Interviewer: The target is the sulfur carrier protein ThiS: MTALPTEPTEPNEPNGPTETISVNGEPRPLAPGTTVAALVATMTSASKGVAVAVNEDVVPRSLWPDTVLGAGDRVEVLTAVQGG

The starting design is a 94-residue minibinder: SLLEKKRKRLKALILDFFDIVEDFPQSEKEKKIAKKIIKNLFRARREPYKEALKDIEKDINKFEKIVEKSKDKKKKKKVMEELKKLRKIIKELQ

Backbone model:
Amino acid sequence: MTALPTEPTEPNEPNGPTETISVNGEPRPLAPGTTVAALVATMTSASKGVAVAVNEDVVPRSLWPDTVLGAGDRVEVLTAVQGG
Amino acid sequence: SLLEKKRKRLKALILDFFDIVEDFPQSEKEKKIAKKIIKNLFRARREPYKEALKDIEKDINKFEKIVEKSKDKKKKKKVMEELKKLRKIIKELQ
């Protein structure tokens, strides 16, 4: 009995949040297809006074809408209104 | 704590520098150097930080040389003011 050669992807299963990222050192659930722009929008409405790095690589503001976050990404979001 | 105050100063530098750099068109060379400066400012908020500060100082010098050639007077003025602030604080943290 030869099953379809489709290899199951790693545990990318749809039961609640599908993936987890780290935001400022804290685990956070990630909806599939979430962009840096979408993530920032959940934290502040401001476009100034916000800096983002993904996996220690700074993301220019023009690329926020096109930068898709994935499982295991380490995101640092600095804002003037966020604690510290 | 002194560590928390340092992290807050570096956070303010990151936010201000990022905003200034993003407010103006950047050449490819400027983009690369600005990214290195911002990356090392993030590193300087973690330990160990002395090498990050030295790297930032070197890259400030490189960025200044490029920006001095800019034809955009508003960009030149704003960026040079920010780089002077950045250099002052980086030296105080060393």

Where do they meet?

Designer: On the target's strand residues V50 to A53, E76, L78 and T79, the neighboring loops, and helical R61. The binder's first helix sets L15 and F18 against target A51 and its neighbors, while D19 pairs with target R61. Its second helix places I38 on target V58 and F42 over target A53, E76 and L78. All structures here are predicted, and the binding verdicts are computed from them, not measured.

Interviewer: Is the L15F/K35R variant going to bind the target worse?

Designer: Yes, far worse in the prediction, with no reliable bound arrangement. Binder L15 fits among target G49 to A51 and L78 to A80, where phenylalanine may be too bulky. K35R also alters a contact with target V58, so either could be responsible.

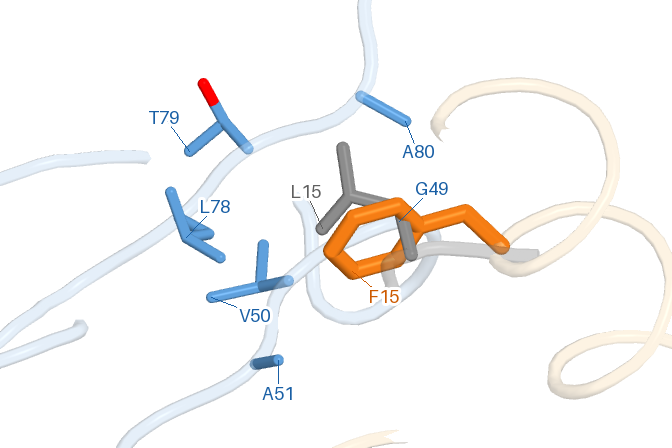
L15F near target G49 to A51 and L78 to A80, with the old side chain gray, the new orange and target residues blue. Only one of the repeated predictions is pictured each time, with dashes for its possible hydrogen bonds; the text goes by what most predictions agree on, which may be fewer bonds.

Interviewer: Is it true that D19E/A34R/I38L/R45P would leave binding unaffected?

Designer: No, predicted binding drops sharply, and the docking becomes uncertain. Binder D19 reaches both target R61 and the G49 backbone, a geometry that longer glutamate may strain. Proline could also disrupt the second helix.

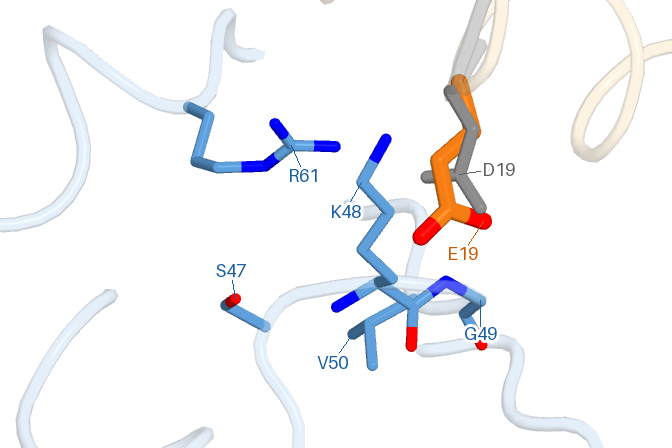
D19E laid onto the parent's pose, near target K48, G49 and R61.

Interviewer: Suppose someone swaps in I14M/D23P. Is that an upgrade?

Designer: No, a large predicted downgrade, without a dependable complex. Binder I14 normally touches target L78, and binder D23 pairs with target K48. Proline removes that charge and may kink the first helix.

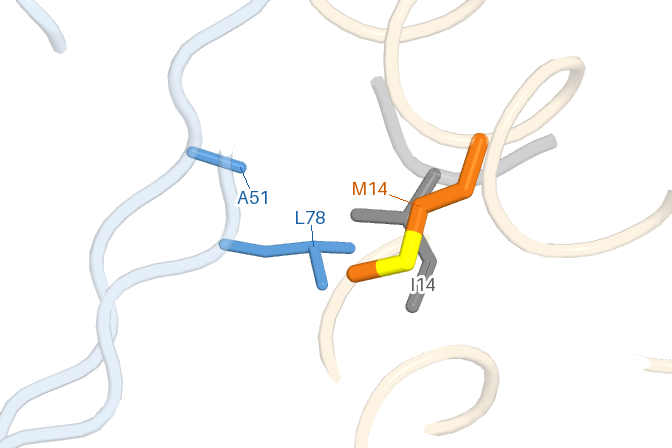
I14M beside target A51 and L78.

Interviewer: Predict the direction in which D23W/F42K shifts affinity.

Designer: Downward; computed affinity falls steeply, and no clear placement emerges. Tryptophan cannot keep the salt bridge to target K48, and lysine probably suits the nonpolar target A53 and L78 poorly, despite E76 nearby.

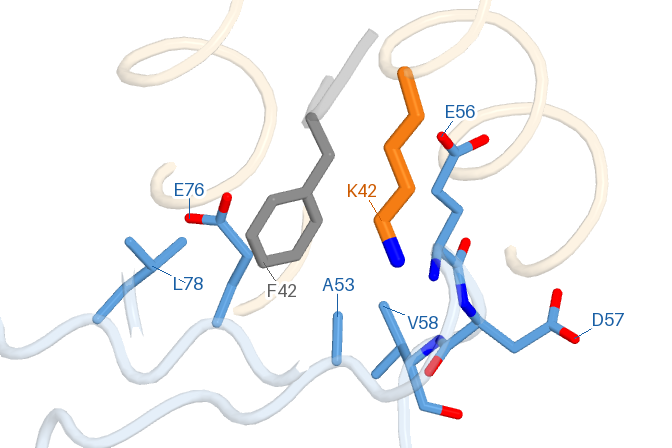
F42K near target A53, E76 and L78.

Interviewer: Is K29E/F42M going to bind worse?

Designer: No, it is predicted to bind better and becomes the parent. Binder M42 keeps the contacts with target A53 and E76 but leaves L78, while position 29 has no steady partner before or after. Binder K35 gains a hydrogen bond to the target V58 backbone, and binder R43 pairs with target E56. Flexible methionine may let the helix settle, though neither change is isolated.

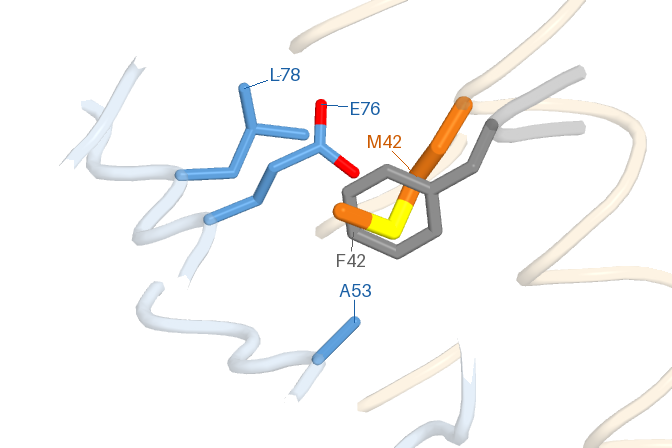
F42M beside target A53, E76 and L78.

Interviewer: Would F18W/E22Q leave binding unaffected?

Designer: No, modelled binding rises, and both changes carry forward. Binder W18 keeps target A51 and V58, exchanging V50 and W64 for P60. Binder Q22 retains the hydrogen bond to the target R61 backbone, which needs no charge. The broader ring may cover this nonpolar patch better.

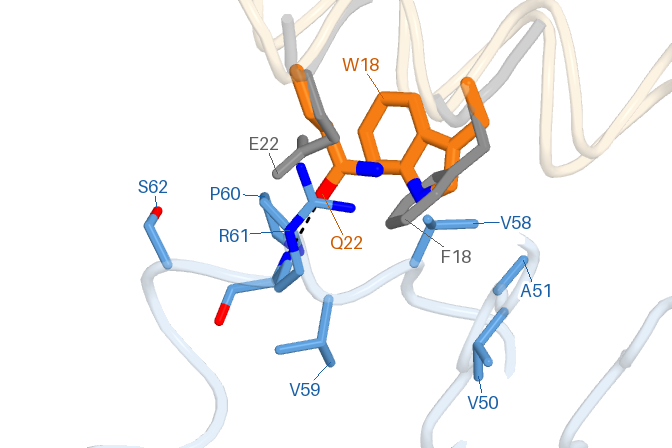
F18W/E22Q near target A51, V58, P60 and R61.

Interviewer: Would D19E/I33D/I38L/V67A be an upgrade?

Designer: No, a severe predicted downgrade, with no trustworthy docking. Besides altering the partners of target R61 and V58, it replaces binder I33 and V67, nonpolar residues off the interface that may support the fold.

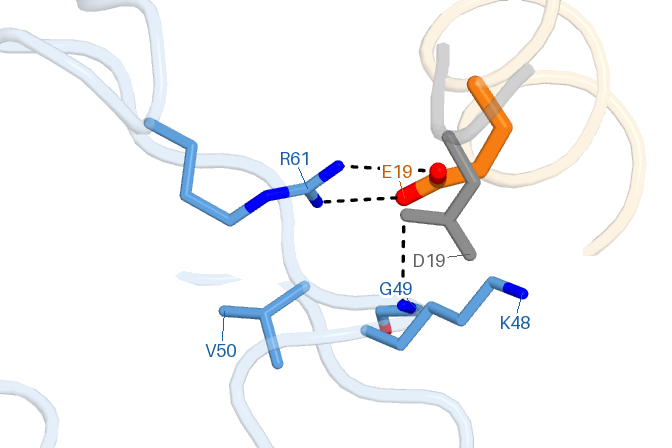
D19E beside target K48, G49, V50 and R61.

Interviewer: Which way does D19Y/Q22F shift affinity?

Designer: Far downward in the prediction, leaving the complex unresolved. Both original residues make polar contacts with target R61. Tyrosine lacks aspartate's charge and phenylalanine lacks glutamine's hydrogen-bonding group, which plausibly explains the loss.

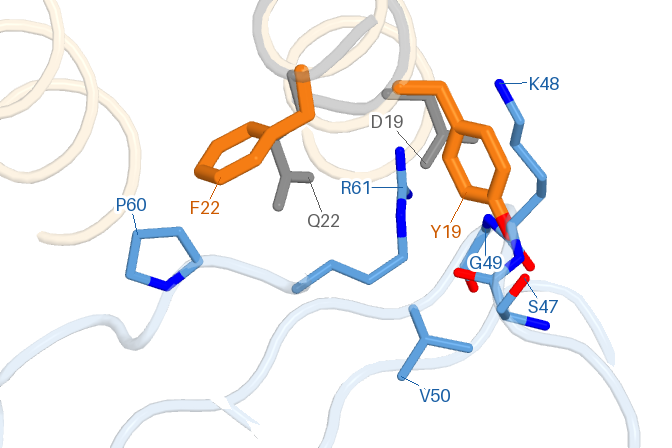
D19Y/Q22F laid onto the parent's pose, near target G49, P60 and R61.

Interviewer: Is L15V/D19W going to bind worse?

Designer: Yes, much worse as modelled. The shorter valine loses target A51. Tryptophan lies against target K48 to V50 and R61 but makes neither the salt bridge nor the backbone hydrogen bond, suggesting that bulk is a poor substitute for them.

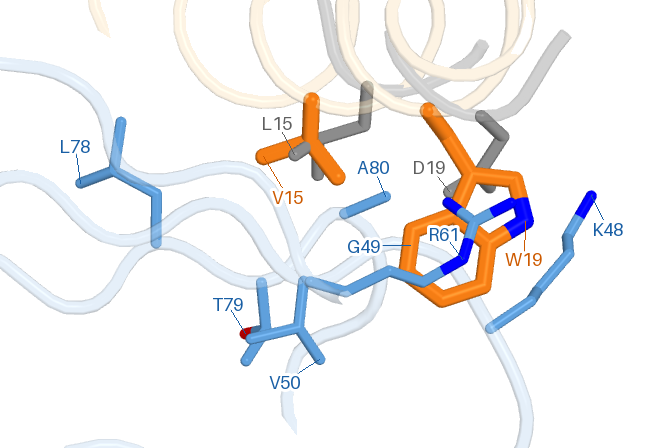
L15V/D19W near target G49, V50, R61 and L78.

Interviewer: Is it true that K11D/L15V/W18K/K35E would make no difference?

Designer: No, predicted binding drops heavily, and the binder finds no convincing position. Binder K11 and K35 donate hydrogen bonds to the target backbone, which carboxylates cannot do. K35E may also repel target D57, while W18K puts charge on a nonpolar patch.

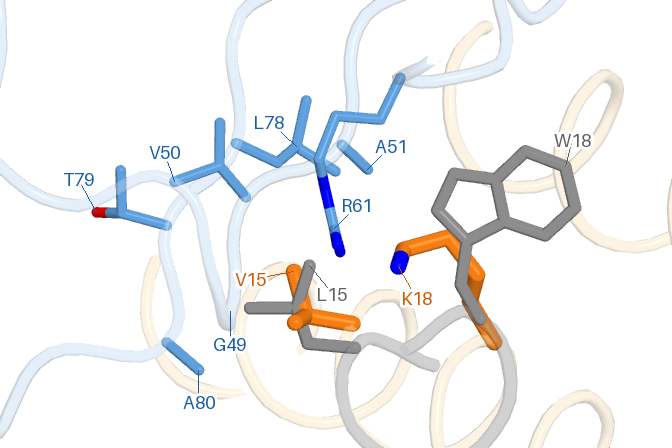
L15V and W18K near target V50, A51, R61 and L78.

Interviewer: Suppose W18F/I38L goes in. An upgrade?

Designer: No, a predicted downgrade. Phenylalanine keeps tryptophan's partners and adds target V50 and W64, while leucine still touches target V58. Binder D23 loses its salt bridge to target R61, but contacts form elsewhere, so the explanation is unclear.

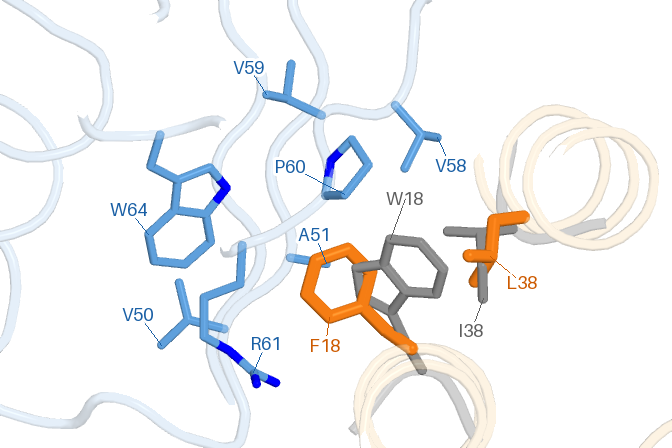
W18F/I38L near target A51, V58, P60 and W64.

Interviewer: Predict how K11H/Q22W/K35R/R43N moves affinity.

Designer: Downward, by a large computed margin. Histidine preserves the hydrogen bond to the target T79 backbone. The other changes give up bonds to the target R61 and V58 backbones and salt bridges with D57 and E56, the likelier cost.

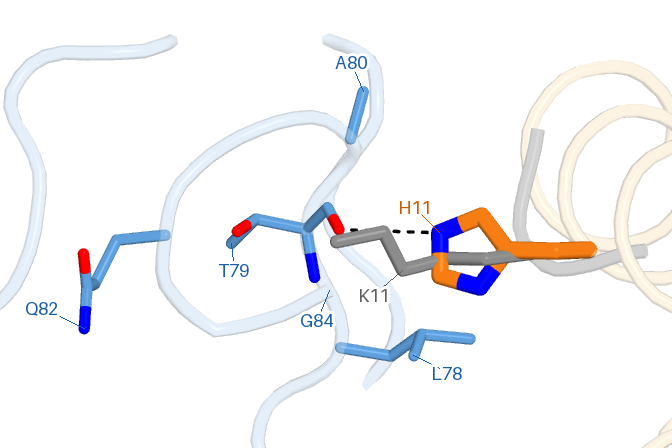
K11H beside target L78, T79 and Q82.

Interviewer: Will L15I/I38M/K39R/R46L bind worse?

Designer: Yes, far worse by prediction. Binder M38 and R39 keep their partners, but isoleucine loses target V50 and A51, and R46L removes the salt bridge to target E76. Both losses may matter.

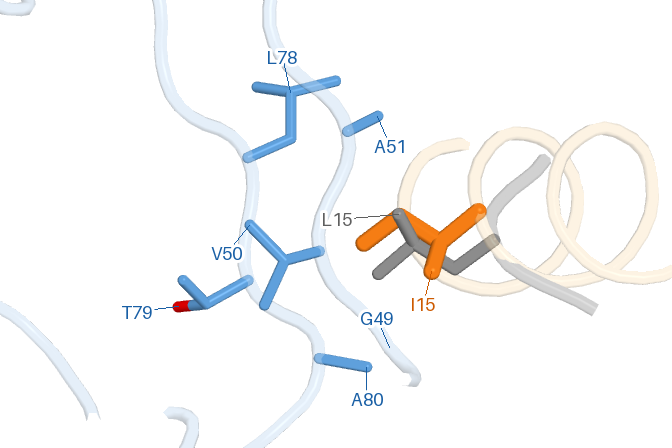
L15I among target G49 to A51 and L78 to A80.

Interviewer: Would D23E/R45Q/F63I/R87K leave binding as it is?

Designer: No, predicted binding rises, making this the parent. Binder E23 gives up salt bridges to target K48 and R61, so those appear dispensable. Binder Q45 stays on target L78, joined by binder L41, and binder M42 gains target A51. Binder positions 63 and 87 remain off the interface. Closer nonpolar packing may help, but no single change can be credited.

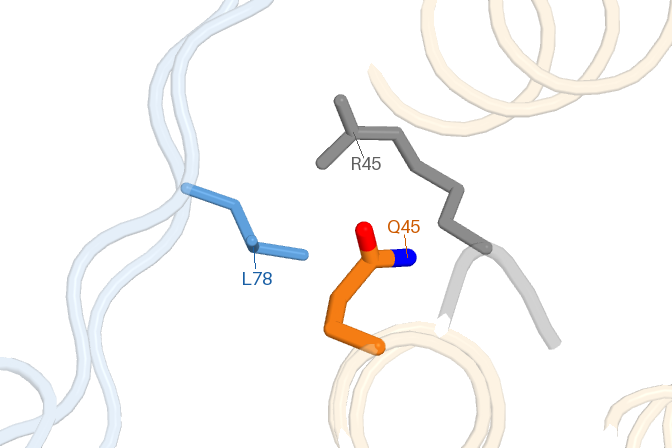
R45Q beside target L78, with the old binder laid onto the new pose.

Interviewer: Would swapping in L15I/D19E/K35G/M42Q be an upgrade?

Designer: No, a large modelled downgrade, although binder E19 keeps both polar bonds. Isoleucine loses target A51, glutamine trades packing over target A51 to A53 for hydrogen bonds, and glycine only grazes target V58. Thinner nonpolar coverage is a plausible cause.

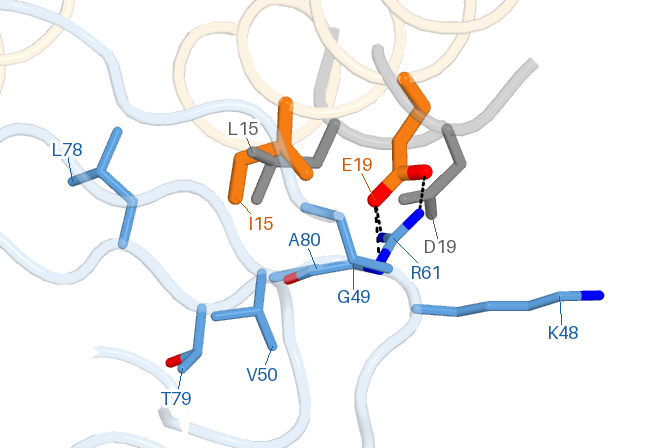
L15I and D19E near target G49, R61 and L78.

Interviewer: In which direction does W18I/D19N/I38L/R46H take affinity?

Designer: Downward; expected affinity plunges, with no reliable structure to inspect. Asparagine and histidine probably forfeit the salt bridges to target R61 and E76, and isoleucine offers target A51, V58 and P60 less surface than tryptophan.

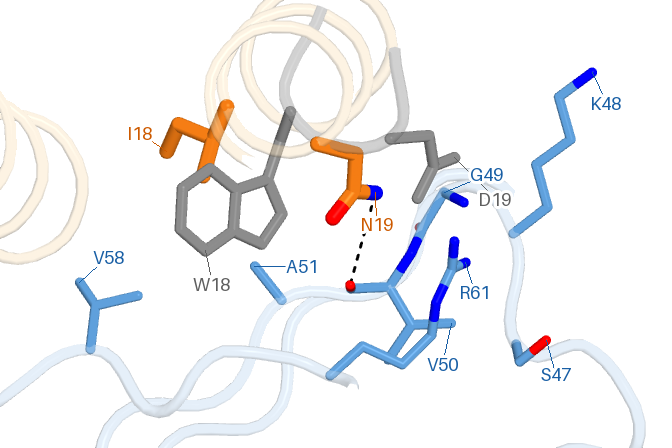
D19N and W18I near target G49, A51, V58 and R61.

Interviewer: Is K8M/D19H/K35E/M42H going to bind worse?

Designer: Yes, it is predicted to be far worse, and its placement is uncertain. Binder K8 has no steady partner, but D19H removes the acid facing target R61, and K35E reverses a charge near the target's acidic loop. Polar histidine may also fit target A51 to A53 less well than methionine.

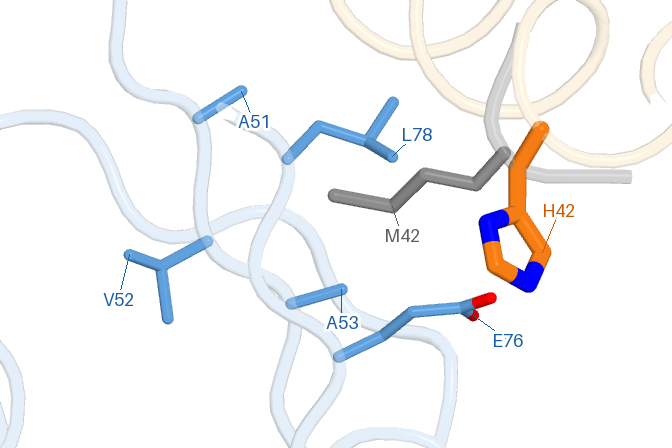
M42H laid onto the parent's pose, near target A51 to A53, E76 and L78.

Interviewer: Is it true that L15I/L41F would leave binding unaffected?

Designer: No, computed binding drops. Binder F41 keeps target L78, while isoleucine again misses target A51, perhaps because it branches closer to the backbone than leucine. Binder Q45 also loses target L78, so either change could contribute.

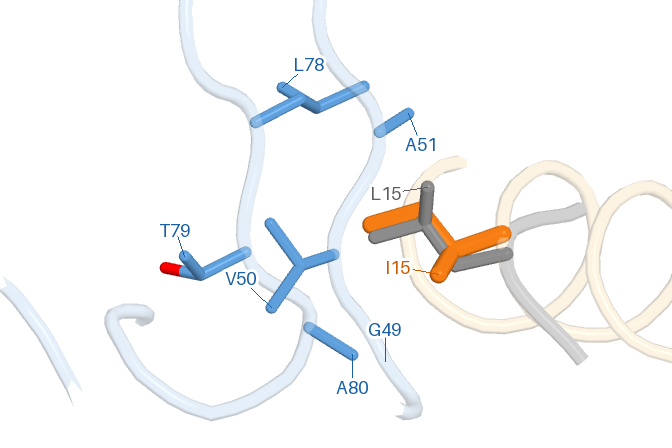
L15I near target G49, A51, L78 and A80.

Interviewer: Which design comes out best overall?

Designer: The one carrying F18W/E22Q/D23E/K29E/F42M/R45Q/F63I/R87K, predicted to bind far better than the start, with a confidently modelled interface: SLLEKKRKRLKALILDFWDIVQEFPQSEEEKKIAKKIIKNLMRAQREPYKEALKDIEKDINKIEKIVEKSKDKKKKKKVMEELKKLKKIIKELQ

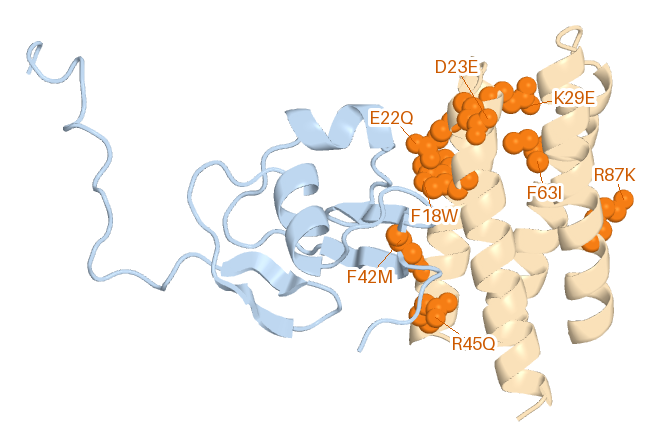
The final complex, with the target pale blue, the binder pale orange and side chains that differ from the start as orange spheres.

Interviewer: What does this target want from a binder?

Designer: The changes come in groups, so individual preferences are inferences. On the binder's first helix, the predictions favor leucine at 15, reaching target A51 and L78, and aspartate at 19, linking target R61 and the G49 backbone. Every variant replacing either fares worse. They also favor tryptophan at 18 over target A51, V58 and P60, with binder K11 and Q22 hydrogen-bonding to the target backbone.

On the second helix, they favor flexible, nonpolar methionine at 42 across the target's strands, lysine at 35 and isoleucine at 38 against target V58, and arginine at 46 opposite target E76. They disfavor variants with charged or polar residues at binder 18 and 42, aromatics at 19 and 22, acids at 11 and 35, or proline within either contact helix.